Mutating a nanobody against Thermocladium SRP19

Target, the signal recognition particle 19 kDa protein from Thermocladium: MRGLMRRNRLIVWRVNLAAIPRRRGRAVPKNLAIKDPSLEEIANAMRRLGLEPETHPEKRYPSLWFDESVNGYVSAVKSEDVKRRRILIEIARIIKTSREAEARS

Starting binder, a 123-residue nanobody (VHH): QVQLVESGGGLAQAGGSLRLSCAASGRTDSPSLVAWFRQPPGKEREFVAAGILFSPRTYYADSVKGRFTISRDNAKNTVYLQMNSLKPEDTAVYYCAAQEGVDSLGAESFQYWGQGTQVTVSS

Folding the sequences together gives this model.
């Protein structure tokens, strides 16, 4: 039964949304990539989507091209029938929109 | 800019079943929260059930728990309300409603509403 629970767990690394090459971990289109995305921005986006985020700031991305600005991930339980890529795109859009709103205020 | 269209209402007998559908169209982004509300004759609109697109969490009014089930078909961009063990008290106009984000289950937090579909349950 543990394996079925793992299929529902979404893990989003900072590198997955970052403005870096795909071979280094970016998992969203280049035009949606975020410069230096923070774990709090990811968590806030997840909350707005109705997820319950858990932040893990000390975990290293497995490829080990270590940069402290890209450490950490946020996890949440997701709907089984919604693909991870769809949620990553929505998170990136929310962060971009939020940064644009803050820059204008 | 999200359009919601309910269907599946009609006449049922007590103890029977109906399935309501809420098809969403319009903008490319699906609403994160979709809910069903109902308005019984001569009464105020009340919450029935809600589901979140990205999370498996669901919410139900106490009066329908165990009898109603909310579900989703993402390929069809459609939310369903399966209504089993129907009672005359379930007679109402049922509305589908949506929020772009997830804020609260209060009707005032929902930006988009369907036209409603009549459900009548006879004894």
């Amino acid at each position: 039964m543990r394996g079925l629970m793992r299929r529902n767990r979404l893990i989003v690394w900072r590198v997955n949304l970052a403005a870096i090459p795909r071979r280094r971990g970016r998992a969203v289109p280049k035009n949606l990539a975020i410069k230096d995305p923070s774990l709090e921005e990811i968590a806030n986006a997840m909350r707005r989507l109705g997820l319950e985020p858990e932040t893990h700031p000390e975990k290293r991305y497995p490829s080990l091209w270590f940069d402290e600005s890209v450490n950490g991930y946020v996890s949440a339980v997701k709907s089984e029938d919604v693909k991870r890529r769809r949620i990553l795109i929505e998170i990136a859009r929310i962060i971009k929109t939020s940064r644009e709103a803050e820059a204008r205020s | 800019q999200v359009q919601l269209v309910e269907s599946g209402g009609g006449l049922a007998q007590a103890g029977g079943s109906l399935r309501l559908s809420c098809a969403a169209s319009g903008r490319t982004d699906s609403p994160s929260l979709v809910a069903w509300f109902r308005q019984p004759p001569g009464k105020e609109r009340e919450f029935v059930a809600a589901g979140i697109l990205f999370s498996p969490r669901t919410y139900y009014a106490d009066s329908v728990k165990g009898r109603f089930t909310i579900s989703r078909d993402n390929a069809k961009n459609t939310v369903y309300l399966q209504m089993n063990s129907l009672k005359p008290e379930d007679t109402a106009v049922y509305y589908c409603a949506a929020q772009e984000g997830v804020d609260s289950l209060g009707a005032e937090s929902f930006q988009y509403w369907g036209q409603g579909t009549q459900v009548t349950v006879s004894s």

The site comprised target residues R47 to E52, where a helix runs into a loop, a strand and loop from V77 to V82, and a helix bearing R86, I87, E90 and I94. The starting nanobody met it mainly through CDR2. Numbering is sequential along each chain and follows no antibody scheme. All structures and effects on binding were computed, not measured.

1. The first round combined L53T and P56W in CDR2, where L53 made a backbone hydrogen bond to target S79 and P56 rested against target V77 and K78. Under these mutations, predicted affinity held about steady. Both new residues only grazed the target, and several bonds to its S79 disappeared. A new one from framework R72 may have compensated. The starting design remained the current lead.

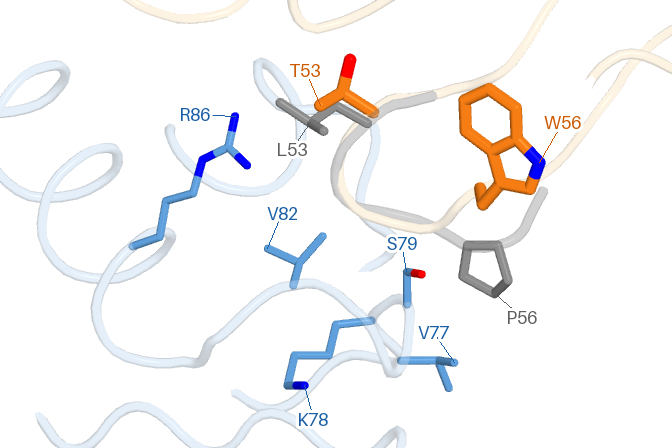
L53T and P56W near target V77, K78, S79 and V82, with old side chains gray, new ones orange and target residues blue. Each close-up shows one of several predicted models, with close polar atoms joined by dashes; a bond that most other predictions lack is treated as absent in the text.

2. Next came F54N and R57K. Binder F54 lay among target L49, L51, V82, I87 and E90, while R57 bonded to the target's G50 backbone and formed a salt bridge with its E52. In their presence, modelled binding appeared greatly diminished. Lysine kept the salt bridge, but asparagine retained only L51 of those packing partners, suggesting a poor match for a greasy patch.

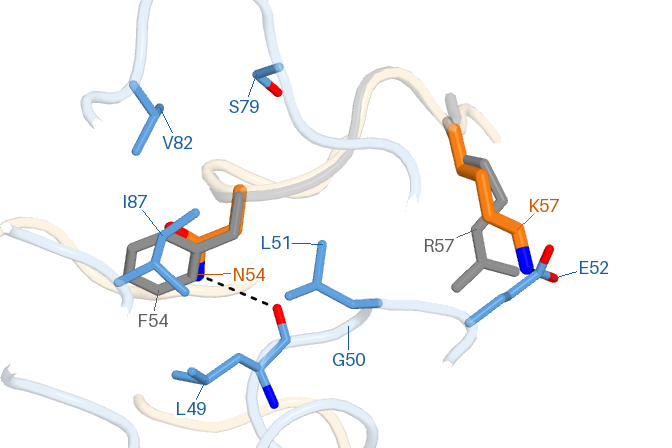
F54N and R57K with target L49, L51, E52 and S79.

3. P56G removed the proline ring that touched target V77 and K78. All told, the variant was predicted to bind much as before and was not kept. That packing and several bonds to target S79 were lost, perhaps offset by binder L53 and F54 settling against target V82 and R86, respectively.

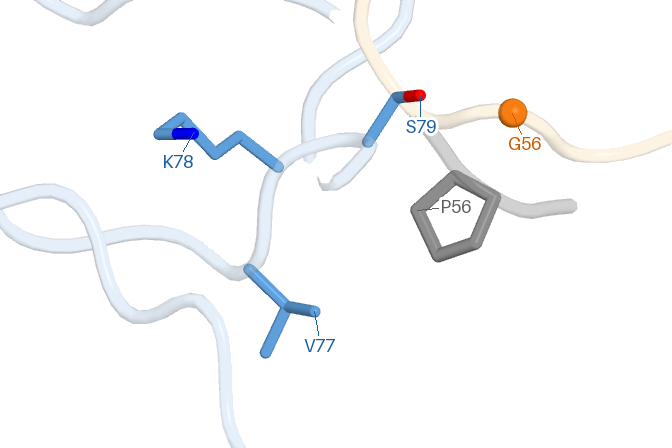
P56G beside target V77, K78 and S79.

4. S32A changed a CDR1 serine that brushed target R48 and L49, and F54L replaced the ring in the hydrophobic patch. If tested, this pair would be expected to trail the current lead. Alanine made no lasting contact. Leucine still reached target L49, V82 and I87 but not L51 or E90, so it probably filled the space less well.

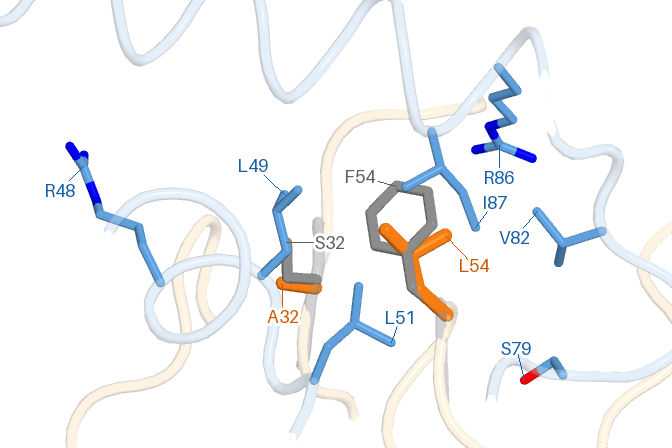
S32A and F54L with target R48, L49, L51, V82 and I87.

5. S32P and F54G altered the same peripheral serine and well-packed ring. Under these mutations, computed affinity fell sharply. The nanobody could not be placed reliably, so contacts offered no explanation, though losing the whole aromatic side chain was a plausible cause.

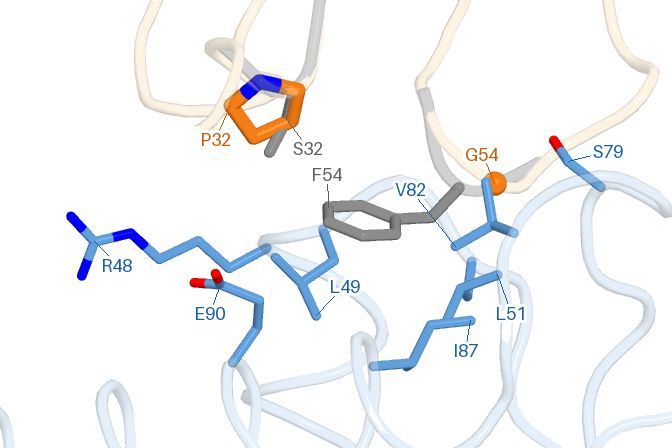
S32P and F54G laid onto the earlier pose, near target R48, L49, L51 and I87.

6. F54L returned with V102I in CDR3, where valine touched target G50 and bonded backbone to backbone with target R48. With both present, predicted binding appeared much weaker. Leucine again covered less of the patch, and isoleucine lost the backbone bond, perhaps because its extra bulk displaced the loop.

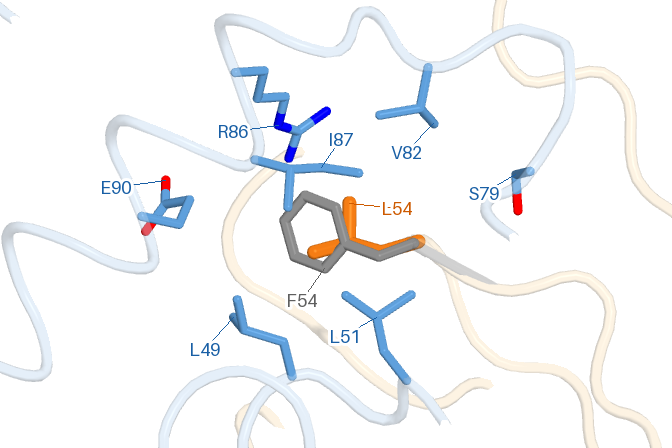
F54L among target L49, L51, V82, I87 and E90.

7. L53W and S55I enlarged two CDR2 residues that each made a backbone hydrogen bond to target S79. Overall, the variant was predicted to bind far more weakly. No dependable binding arrangement emerged, and neither mutation could be blamed individually.

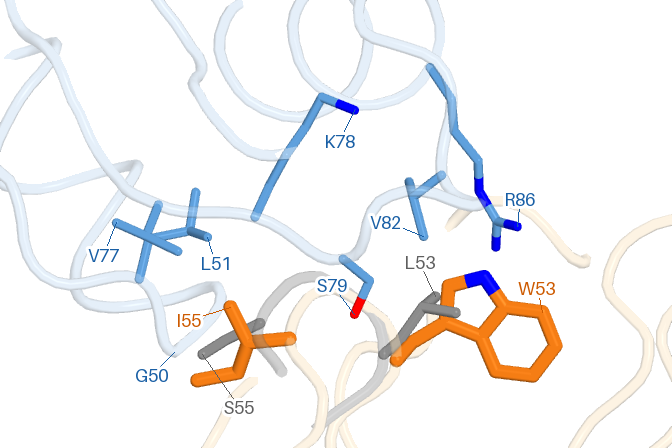
L53W and S55I near target L51, S79, V82 and R86.

8. L53Y was paired with R57K, changing residues that bonded to target S79 and to target G50 and E52, respectively. In a test, this variant would be expected to come out ahead, and it became the current lead. Tyrosine kept the S79 bond, leaned on target V82 and hydrogen-bonded to target R86, which also gained a salt bridge from binder D29 and packing from F54. Lysine only skimmed target E52, so tyrosine seemed the likelier contributor, though it was never tried alone.

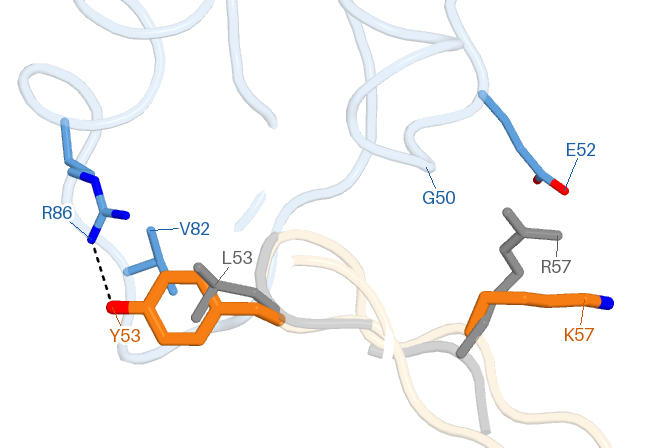
L53Y and R57K with target G50, E52, V82 and R86.

9. F54N was tried alone, replacing a ring that now also touched target R86. Under F54N, predicted affinity dropped steeply. Asparagine bonded to the target's L49 backbone and kept the main-chain bond with S79, but packed only against L51. An added hydrogen bond apparently could not replace broad nonpolar contact.

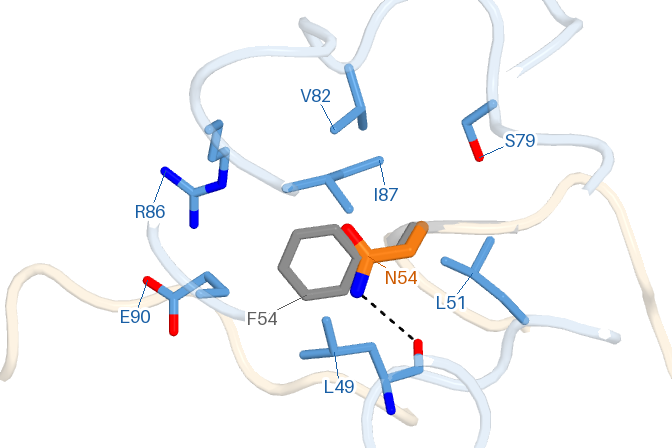
F54N among target L49, L51, S79, V82 and I87.

10. S32Y and V102Y replaced the serine near target L49 and the valine bonded to target R48. In their presence, modelled binding appeared diminished. Y32 found no stable partner, Y102 touched target G50 without the backbone bond, and binder D29 lost its salt bridge. The ring at 102 may have held the backbones apart.

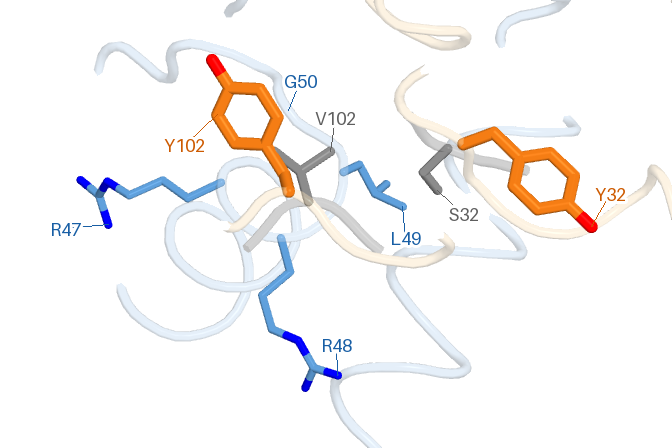
S32Y and V102Y beside target R47 to G50.

11. G101N and V102L changed neighbouring CDR3 residues, the glycine just reaching target R48 and the valine bonded to it. Taken together, they were predicted to weaken binding. Asparagine made no steady contact, and leucine shifted to target L49. As with isoleucine and tyrosine, the backbone bond vanished, suggesting that valine's size suited this spot.

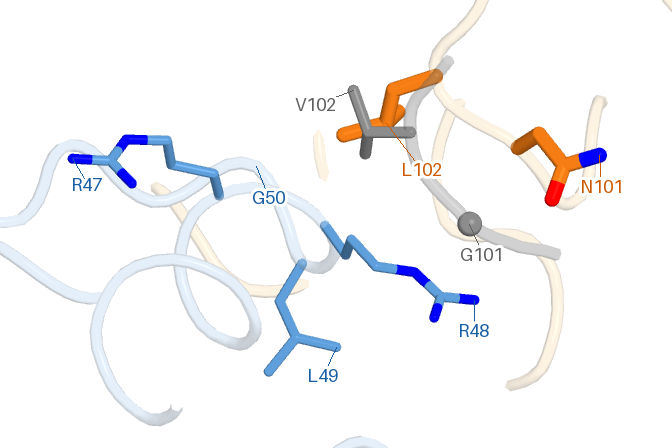
G101N and V102L beside target R47 to G50.

12. Y53F removed the hydroxyl from the tyrosine bonded to target R86, and P56V replaced the proline against target V77 and K78. If tested, the pair should fall far behind the current lead, by prediction. F53 kept its contact with target V82 but neither hydrogen bond, V56 hardly reached the target, and binder S55 and N74 lost bonds too. Either mutation could have unsettled the loop.

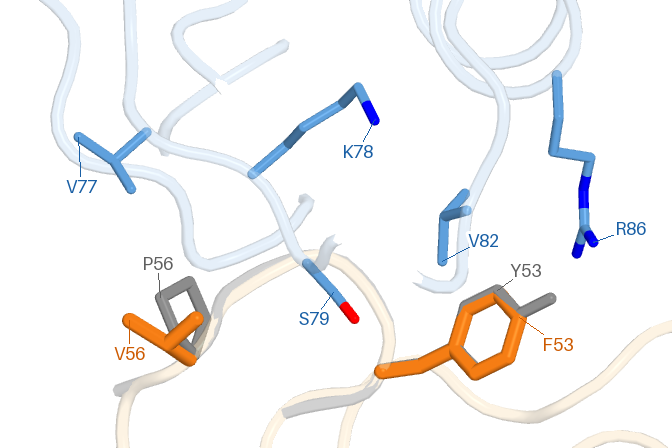
Y53F and P56V with target V77, K78, S79, V82 and R86.

13. I52E changed the CDR2 residue lying on target G50, while F54H changed the ring in the hydrophobic patch. Under this pair, computed affinity plunged. No reliable complex was obtained, but burying a charge and a polar ring in place of nonpolar groups was probably costly.

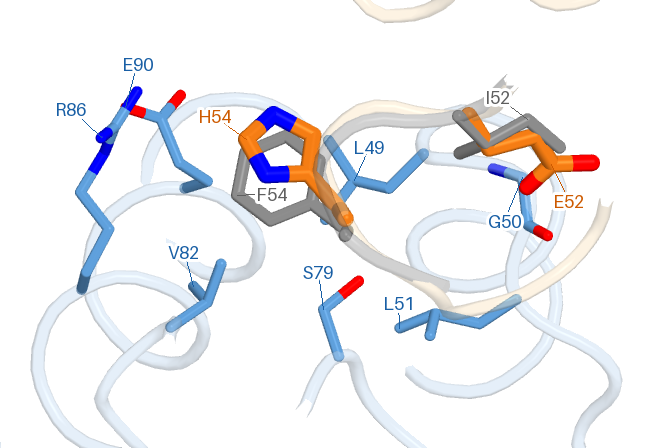
I52E and F54H laid onto the earlier pose, near target L49, G50, L51 and V82.

14. F54L was now tried by itself, at the ring spanning the patch from target L51 to R86. With leucine present, predicted binding appeared greatly reduced. Backbone bonding to target S79 survived, but packing against L51, R86 and E90 went, as did binder D29's salt bridge. Hydrophobicity alone seemed insufficient without the ring's size and flat shape.

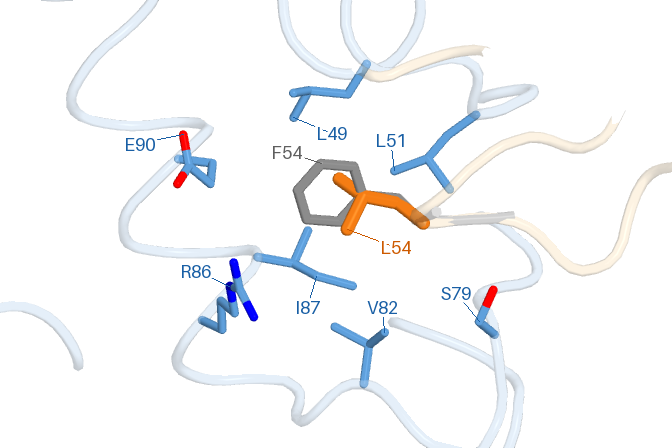
F54L with target L49, L51, V82, R86, I87 and E90.

15. F54L and P56L put leucines in place of that ring and the proline touching target V77 and K78. All told, the variant was predicted to bind much more weakly. It had no trustworthy pose, and since F54L had been so costly alone, the effect of P56L remained unclear.

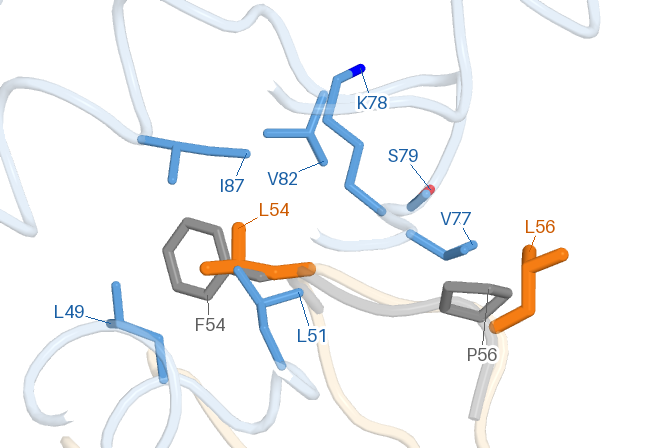
F54L and P56L laid onto the earlier pose, near target L49, L51, V77 and K78.

16. I52F introduced a ring where isoleucine lay on target G50. If tested, it would be expected to beat the current lead, so it was carried forward. F52 still covered G50, while binder F54 regained a bond to target S79 and V102 packed against target R48. Glycine leaves its backbone exposed, which may suit a flat aromatic face.

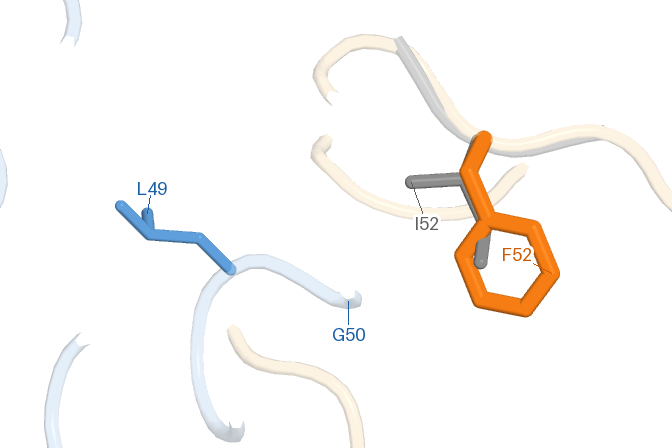
I52F beside target L49 and G50.

17. G101L added a side chain where glycine had scarcely met target R48. Under G101L, predicted affinity went up, and the mutation was kept. Leucine packed against target R48 and I94, and binder V102 gained another hydrogen bond to R48. A nonpolar group probably suited isoleucine and arginine's aliphatic stem better than the asparagine of round 11 had.

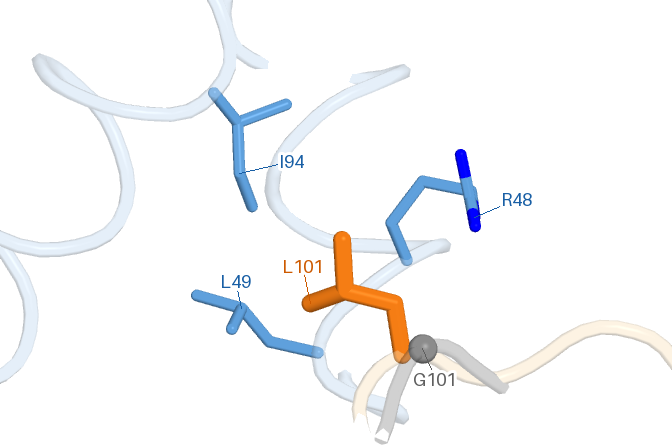
G101L with target R48, L49 and I94.

18. F54S and S55D replaced the central ring and a serine that touched target L51 and bonded to target S79. In their presence, modelled binding appeared severely diminished. The binding geometry was too uncertain to interpret, though lost packing and a charge beside L51 could both have hurt.

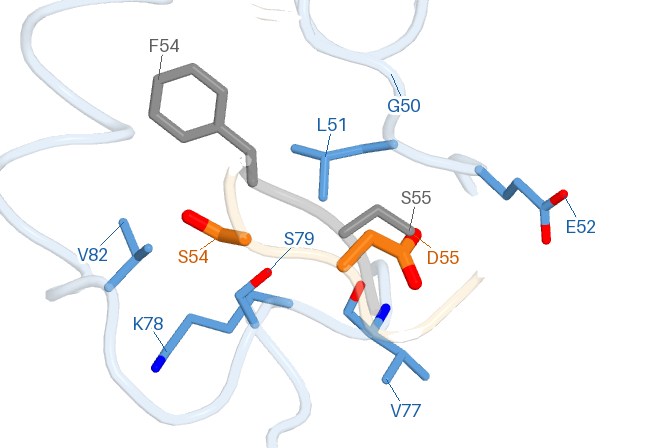
F54S and S55D laid onto the earlier pose, near target L51, E52, S79 and V82.

The best design came from round 17, carried I52F, L53Y, R57K and G101L, and had a confidently modelled interface with far better predicted binding than the start: QVQLVESGGGLAQAGGSLRLSCAASGRTDSPSLVAWFRQPPGKEREFVAAGFYFSPKTYYADSVKGRFTISRDNAKNTVYLQMNSLKPEDTAVYYCAAQELVDSLGAESFQYWGQGTQVTVSS

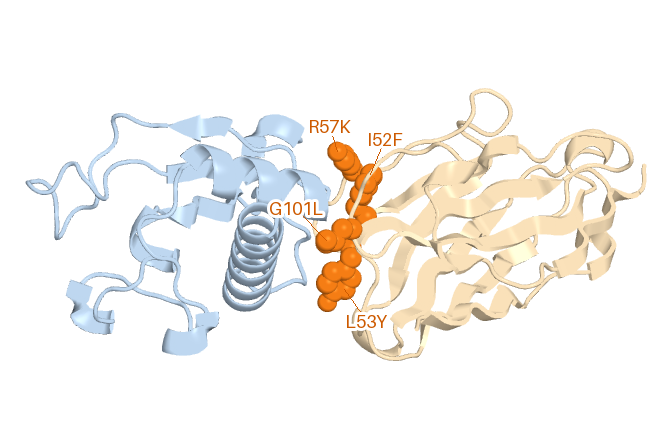
The whole final complex, with the target pale blue, the binder pale orange and the mutated side chains as orange spheres.

For this target, the predictions favored an aromatic CDR2. Binder F54 belonged in the patch around target L49, L51, V82 and I87, with F52 over target G50 and Y53 offering a ring to target V82 and a hydrogen bond to R86. Binder positions 53 to 55 also made backbone hydrogen bonds with target S79. In CDR3, the predictions favored nonpolar leucine at 101, reaching target R48 and I94, and compact valine at 102, preserving the backbone bond to R48. In the best design, binder K57 and R72 supplied positive charges for target E52 and D81, respectively, and N74 also bonded to D81.

The main things to avoid were replacing F54, even with leucine, and enlarging V102, although the latter was only tried alongside other mutations. The same caveat applied to the predicted losses with bulk or charge at binder position 55. Position 56 tolerated glycine, and tryptophan alongside L53T, but no variant there was predicted to improve on proline.